The target is the phage gp6-like head-tail connector protein from Ligilactobacillus equi: MLSSDFKFDEAVADVQKKISMFPAITDTLTKFDTDSLQFLSTEALKQAGMDGFNDDNVIMPAALLVAHYCALSADTSGNIQEQTADVLTQKFFDRNGSDNFLVEYKRLKKSISRGVIRFL

The starting binder is a nanobody, numbered sequentially along its chain: DVQLVESGGGLVQPGGSLRLSCAASGRTSSIKMSGWFRQAPGKAREFVVAIIKDKPIGDAVSLEGRFTISRDNAKNTVYLQINSLRPEDTAVYYCASADYAVFDSRMKESDFDYWGQGTLVTVSS

This is the structural model for those sequences.
């Protein structure tokens, strides 16, 4: 769970820096409207926080969620740059697929459950 | 590491144009974004525009479309074309780059790791 004073602006930059280090994803990211990527990054941080990640470990899971969405949406040509934040948010909950980003997100989510037990 | 050298600054008349160049050397294959900042006398350095791959990134309202960023991959050079120059465009213009990308229309200095020395643009009043 994210703290009440979590610095979203700084975290969004960290999320995007992390995504940009994934192989070949930057080409996909350039197809999206910049404000929509900012919004998606914020929403991914919120979702990861609700899924049990905290201020110290939320960046990588959030990056995986954004990358998952962007990879899923890249198959739709032409209009990705014109999608609104509301449309992008609805696609964020799409469980369609078995792409490696979503698989890794689910793995990390399971690992914090085991890690939380270990730290207790 | 990565070295950035700006050129193309000088004294120009209002309404004129300039093209600034930023030549990169060193580990240039790792660069994922490049951008321009400027610092007017007595003011904080401010973000102008950036480019990620071939996509320009910037605040479309703040510069009224007078600034155009472009890239020549073969030369490892990024350009800033400045049209319809005004006295308030007088500033030192800095090139910056990073080995990662941030998609933000108002990037901060802390988003960039490598910096050039700057090139002075003076628009006569």

All structures and binding effects described here are computed predictions, not laboratory measurements.

The first variant combines I57F in CDR2 with D104N and D111G in CDR3. In the starting design, Asp104 packs against target Gln38, while Ile57 grazes target Thr34 and Asp111 grazes target Ala13 and Lys17. The variant should bind far less tightly. It has no reliable pose, so the cause cannot be traced, and the starting design remains the template for further mutation.

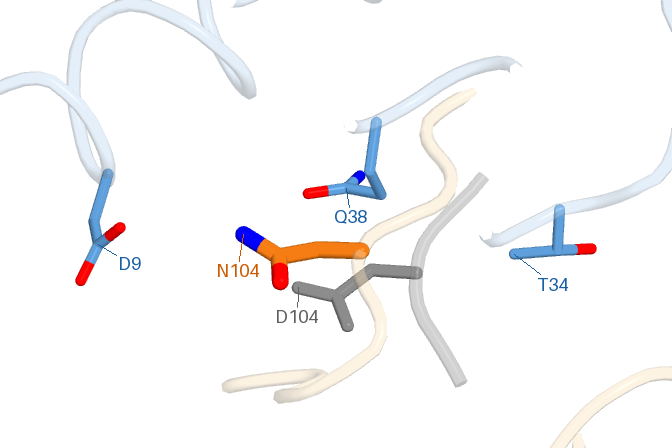
D104N is overlaid on the earlier pose near target Asp9, Thr34 and Gln38, with the old side chain gray, the new one orange and target residues blue. Throughout, dashed lines are the polar contacts of just the one model drawn; the text goes by what most predictions agree on, which may be fewer bonds.

I52L alters a CDR2 residue that brushes target Thr26 and Thr30, and S105Y a CDR3 residue that brushes target Thr34. Once both are introduced, the nanobody becomes a much weaker predicted binder, with no dependable placement. Tyrosine may be too bulky here, or the differently branched leucine may unsettle CDR2.

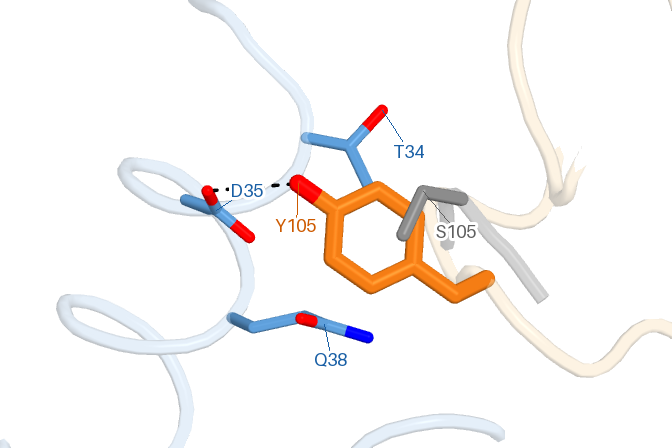
S105Y is shown beside target Thr34, Asp35 and Gln38.

Two changes are made to the binder: K55P and Y100R. Lys55 hydrogen-bonds to the backbone of target Thr30 and Phe32, and Tyr100 rests on target Lys17. The predicted outcome is a steep decline, with no credible pose. Proline cannot donate those hydrogen bonds, and arginine brings a positive charge toward a lysine; either could be responsible.

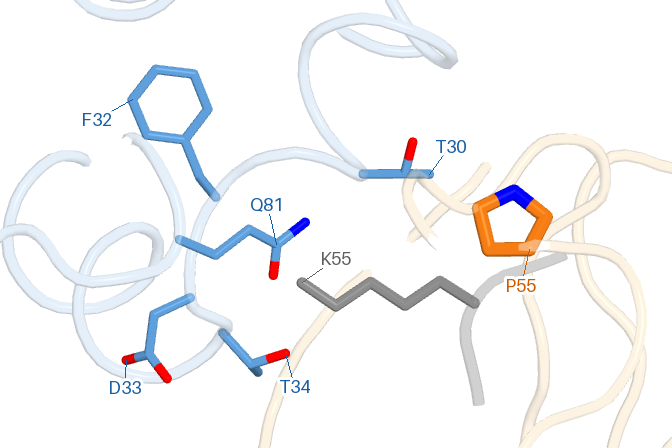
K55P is overlaid on the earlier pose near target Thr30, Phe32, Asp33, Thr34 and Gln81.

Next come K53G, F103W and D104S. Lys53 forms a salt bridge with target Asp27 and lies against Thr26 and Thr30. Phe103 sits on target Leu29, Thr30 and Leu37, and Asp104 on target Gln38. This variant should bind more tightly, and it becomes the template. Gly53 makes no lasting contact and Ser104 very little, but Trp103 extends its packing to target Gln16, Ser20 and Thr26 and hydrogen-bonds to Thr30. The larger ring may contribute, though its effect is not isolated. The salt bridge appears dispensable.

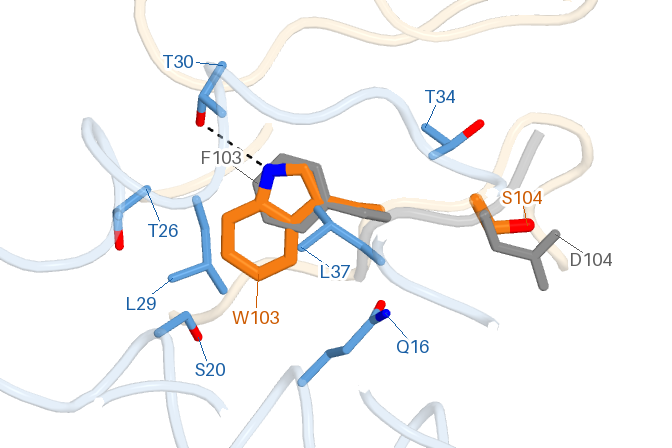
F103W and D104S are shown with target Gln16, Ser20, Thr26, Leu29, Thr30, Thr34 and Leu37.

K32E reverses the charge of a CDR1 lysine that hydrogen-bonds to the backbone of target Ser20, and S104T enlarges a serine just touching target Thr34 and Gln38. With both in place, the nanobody is expected to be a far weaker binder, and it finds no convincing pose. Glutamate cannot donate a hydrogen bond to a backbone carbonyl, which is one plausible cause.

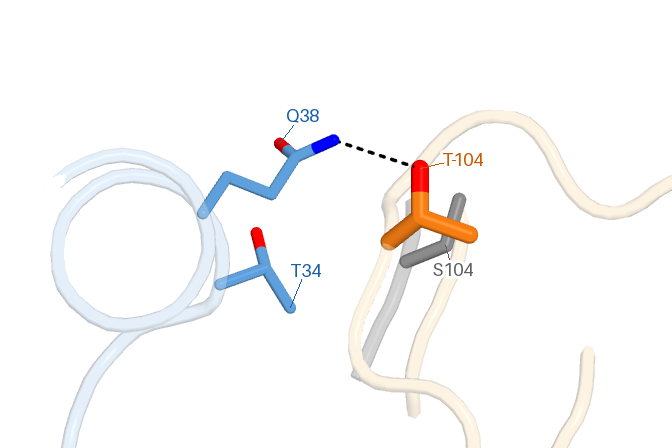
S104T is shown near target Thr34 and Gln38.

The binder then receives K55R and W103F, changing the lysine that holds the target backbone at Thr30 and Phe32 and the tryptophan that covers the patch around target Leu29. The computed result is a decline. Arg55 keeps the lysine's contacts, whereas Phe103 gives up target Ser20, Thr26 and Thr30. The smaller ring could explain the loss, but arginine may also carry a cost.

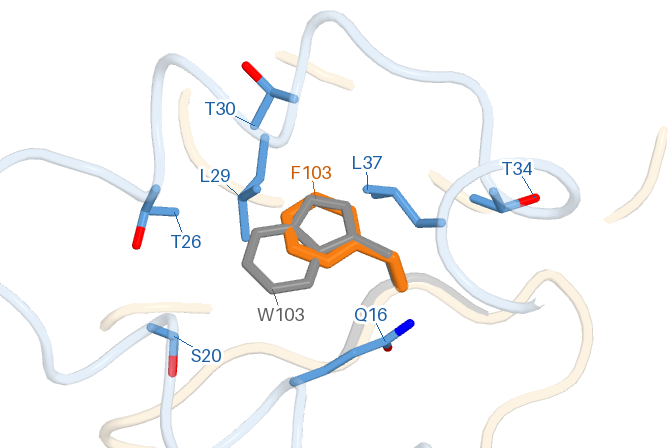
W103F is shown with target Gln16, Ser20, Thr26, Leu29, Thr30, Thr34 and Leu37.

A101T alters a residue whose backbone hydrogen-bonds to target Ser20, and W103L replaces the ring lying on target Leu29 and Leu37. The variant should bind much less tightly than the template. No trustworthy pose emerges. Leucine may fill the patch poorly, or the branched threonine may crowd a close backbone approach.

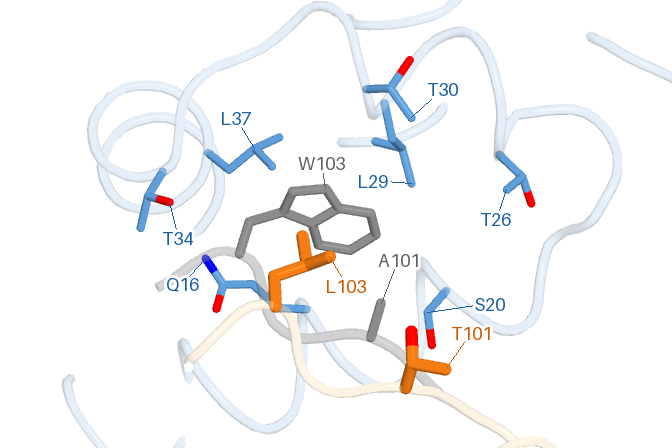
W103L and A101T are shown with target Gln16, Ser20, Thr26, Leu29, Thr30, Thr34 and Leu37.

In the template, Ile57 packs on target Thr34, and Ser104 only skims target Thr34 and Gln38. Once I57Y and S104R are introduced, the nanobody becomes a tighter predicted binder, and both mutations are carried forward. Tyr57 still packs on target Thr34, Arg104 lightly touches target Ala13 and Thr34, and the Trp103 backbone loses a hydrogen bond to target Gln38. These contacts do not explain the gain.

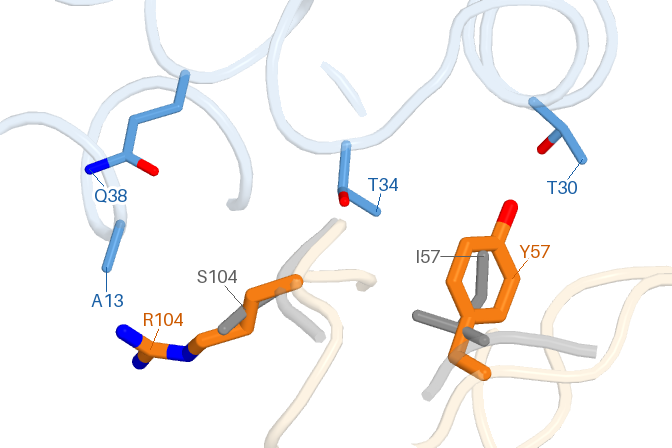
I57Y and S104R are shown with target Ala13, Thr30, Thr34 and Gln38.

R104S and S105K change neighboring residues that both graze target Thr34, with Arg104 also reaching target Ala13. Predicted binding is essentially unchanged, and the template is retained. Both new residues merely brush target Thr34. Arginine seems inessential at this stage, although the lysine may compensate by keeping a positive charge nearby.

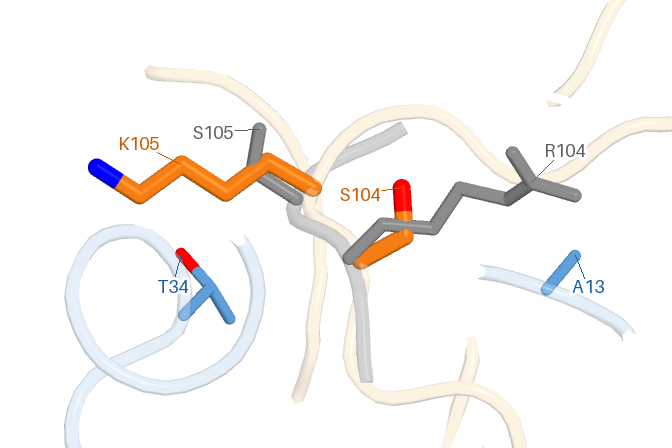
R104S and S105K are shown near target Ala13 and Thr34.

Y57G, Y100G and D111V follow. Tyr57 lies on target Thr34, Tyr100 on target Lys17 and Met21, and Asp111 just reaches target Lys17. This variant should bind far less tightly, and its placement is uncertain. The glycines remove two packing rings and add loop flexibility, probably at a cost.

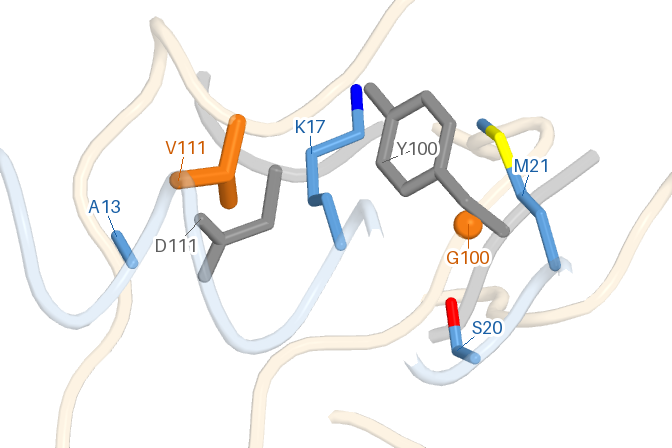
Y100G and D111V are shown with target Ala13, Lys17, Ser20 and Met21.

K32N, I52L and Y57L alter, respectively, the hydrogen bond to target Ser20, a light contact with target Thr26 and Thr30, and the packing on target Thr34. Together they make a much weaker predicted binder with no reliable pose. Asparagine may be too short to reach the target backbone, though Leu52 has also appeared in an earlier loss.

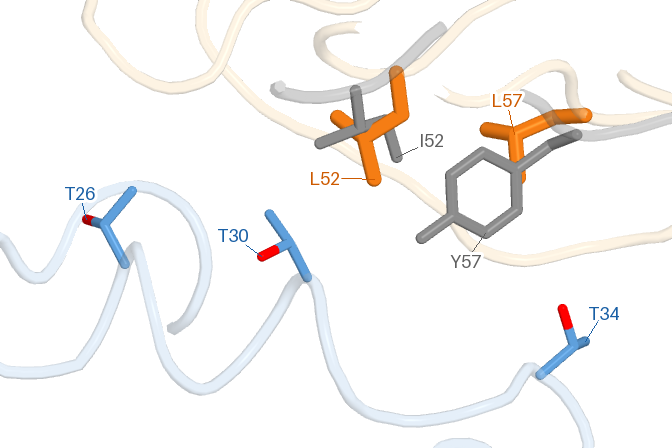
Y57L and I52L are shown with target Thr26, Thr30 and Thr34.

Three changes are made in CDR3: Y100F, V102I and R104M. Tyr100 packs on target Lys17 and Met21, Val102 packs on target Ala13 and Lys17, and Arg104 skims target Ala13 and Thr34. The modelled outcome is a large decline. Phe100 loses target Met21, while Ile102 adds target Gln16 and Met104 settles on target Val12 and Ala13. The contacts do not account for so large a drop, but added hydrophobic packing evidently guarantees nothing.

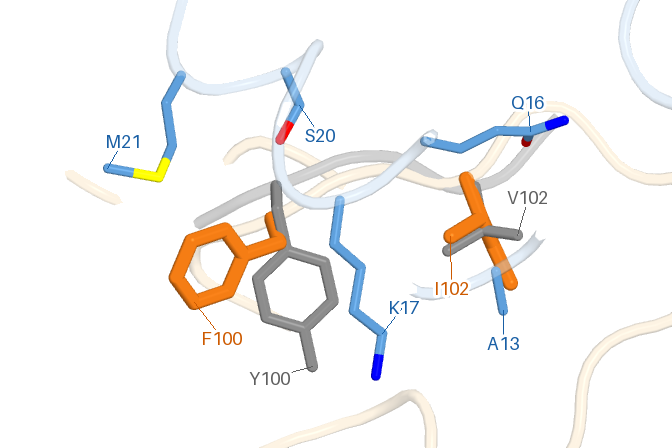
V102I and Y100F are shown with target Ala13, Gln16, Lys17, Ser20 and Met21.

W103F now accompanies S105D and D111W. Trp103 spans the patch around target Leu29 and hydrogen-bonds to Thr30, while Ser105 and Asp111 graze target Thr34 and Lys17, respectively. The variant should bind more tightly, and it becomes the template. Phe103 loses the target's Thr30 and Ser20, but Asp105 hydrogen-bonds to target Thr34, and Trp111 packs on target Ala13 and Lys17. Elsewhere, Arg104 gains a salt bridge and a backbone hydrogen bond with target Asp9, and Ala101 bonds backbone to backbone with target Lys17. These additions probably outweigh anything lost with the smaller ring.

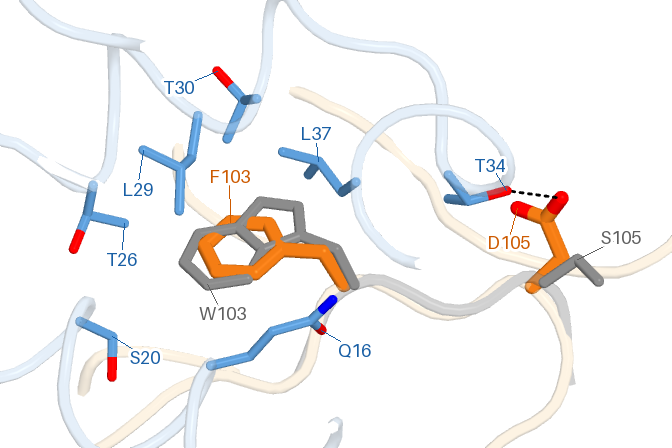
W103F and S105D are shown with target Gln16, Ser20, Thr26, Leu29, Thr30, Thr34 and Leu37.

Lys55 still holds the target backbone at Thr30 and Phe32, and Tyr57 rests on target Thr34. Once K55R and Y57I are introduced, the nanobody becomes a far weaker predicted binder. Arg55 preserves its contacts, but Ile57 makes no stable one. Asp105 loses its packing on target Thr34 and lies near the like charge of target Asp35, and Phe103 leaves target Thr26. Tyr57 may help seat this edge of the interface, although Arg55 is again present in a loss.

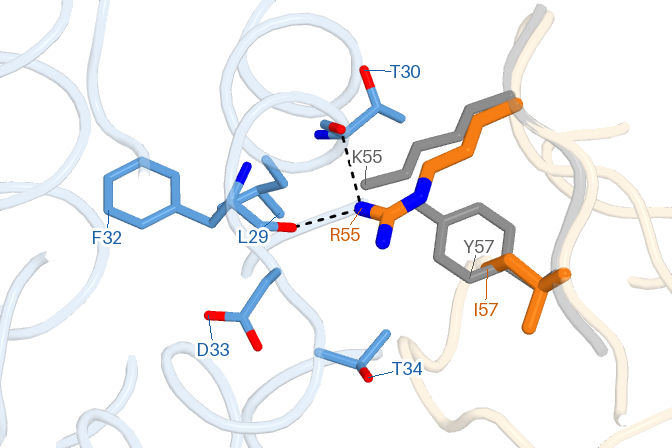
K55R and Y57I are shown with target Leu29, Thr30, Phe32, Asp33 and Thr34.

The binder receives D99E, Y100L and V102P. Asp99 brushes target Met21, Tyr100 packs on target Lys17, and Val102 on target Ala13 and Lys17. The predicted outcome is a sharp decline, with no dependable pose. Proline may distort CDR3, or leucine may substitute poorly for the ring.

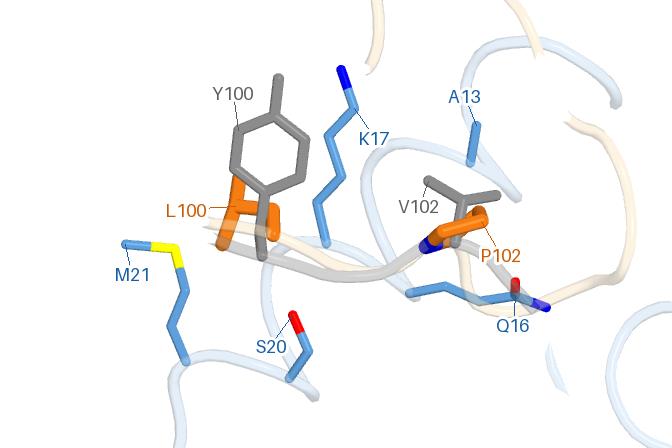
V102P and Y100L are overlaid on the earlier pose near target Ala13, Gln16, Lys17, Ser20 and Met21.

The best design carries K53G, I57Y, D104R, S105D and D111W, with phenylalanine restored at position 103. It is confidently placed and predicted to bind far better than the start: DVQLVESGGGLVQPGGSLRLSCAASGRTSSIKMSGWFRQAPGKAREFVVAIIGDKPYGDAVSLEGRFTISRDNAKNTVYLQINSLRPEDTAVYYCASADYAVFRDRMKESWFDYWGQGTLVTVSS

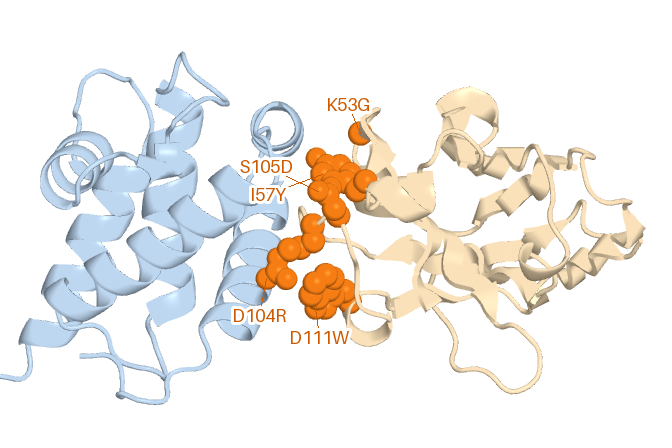
The final complex shows the target in pale blue, the binder in pale orange and the side chains that differ from the start as orange spheres.

The predictions favor a binder that lays CDR3 across the target's helices. Position 103 suits an aromatic ring, phenylalanine or tryptophan, over target Leu29 and Leu37. Tyr100, Val102 and Trp111 cover target Lys17, the latter two also covering Ala13, while the small Ala101 offers backbone hydrogen bonds. Arg104 supplies a positive charge for target Asp9, and Asp105 a hydrogen-bond acceptor for target Thr34. Outside CDR3, the favored residues are lysines at 32 and 55 to reach the target backbone, isoleucine at 52 against target Thr30 and tyrosine at 57 against target Thr34. Position 53 can do without a side chain.

The predictions disfavor variants that replace Lys32, Ile52, Lys55 or Tyr100, even conservatively, as well as those that shrink Tyr57, put leucine at 103 or place proline in the contact loops. Because every variant combines mutations, these preferences apply most securely to the combinations tested.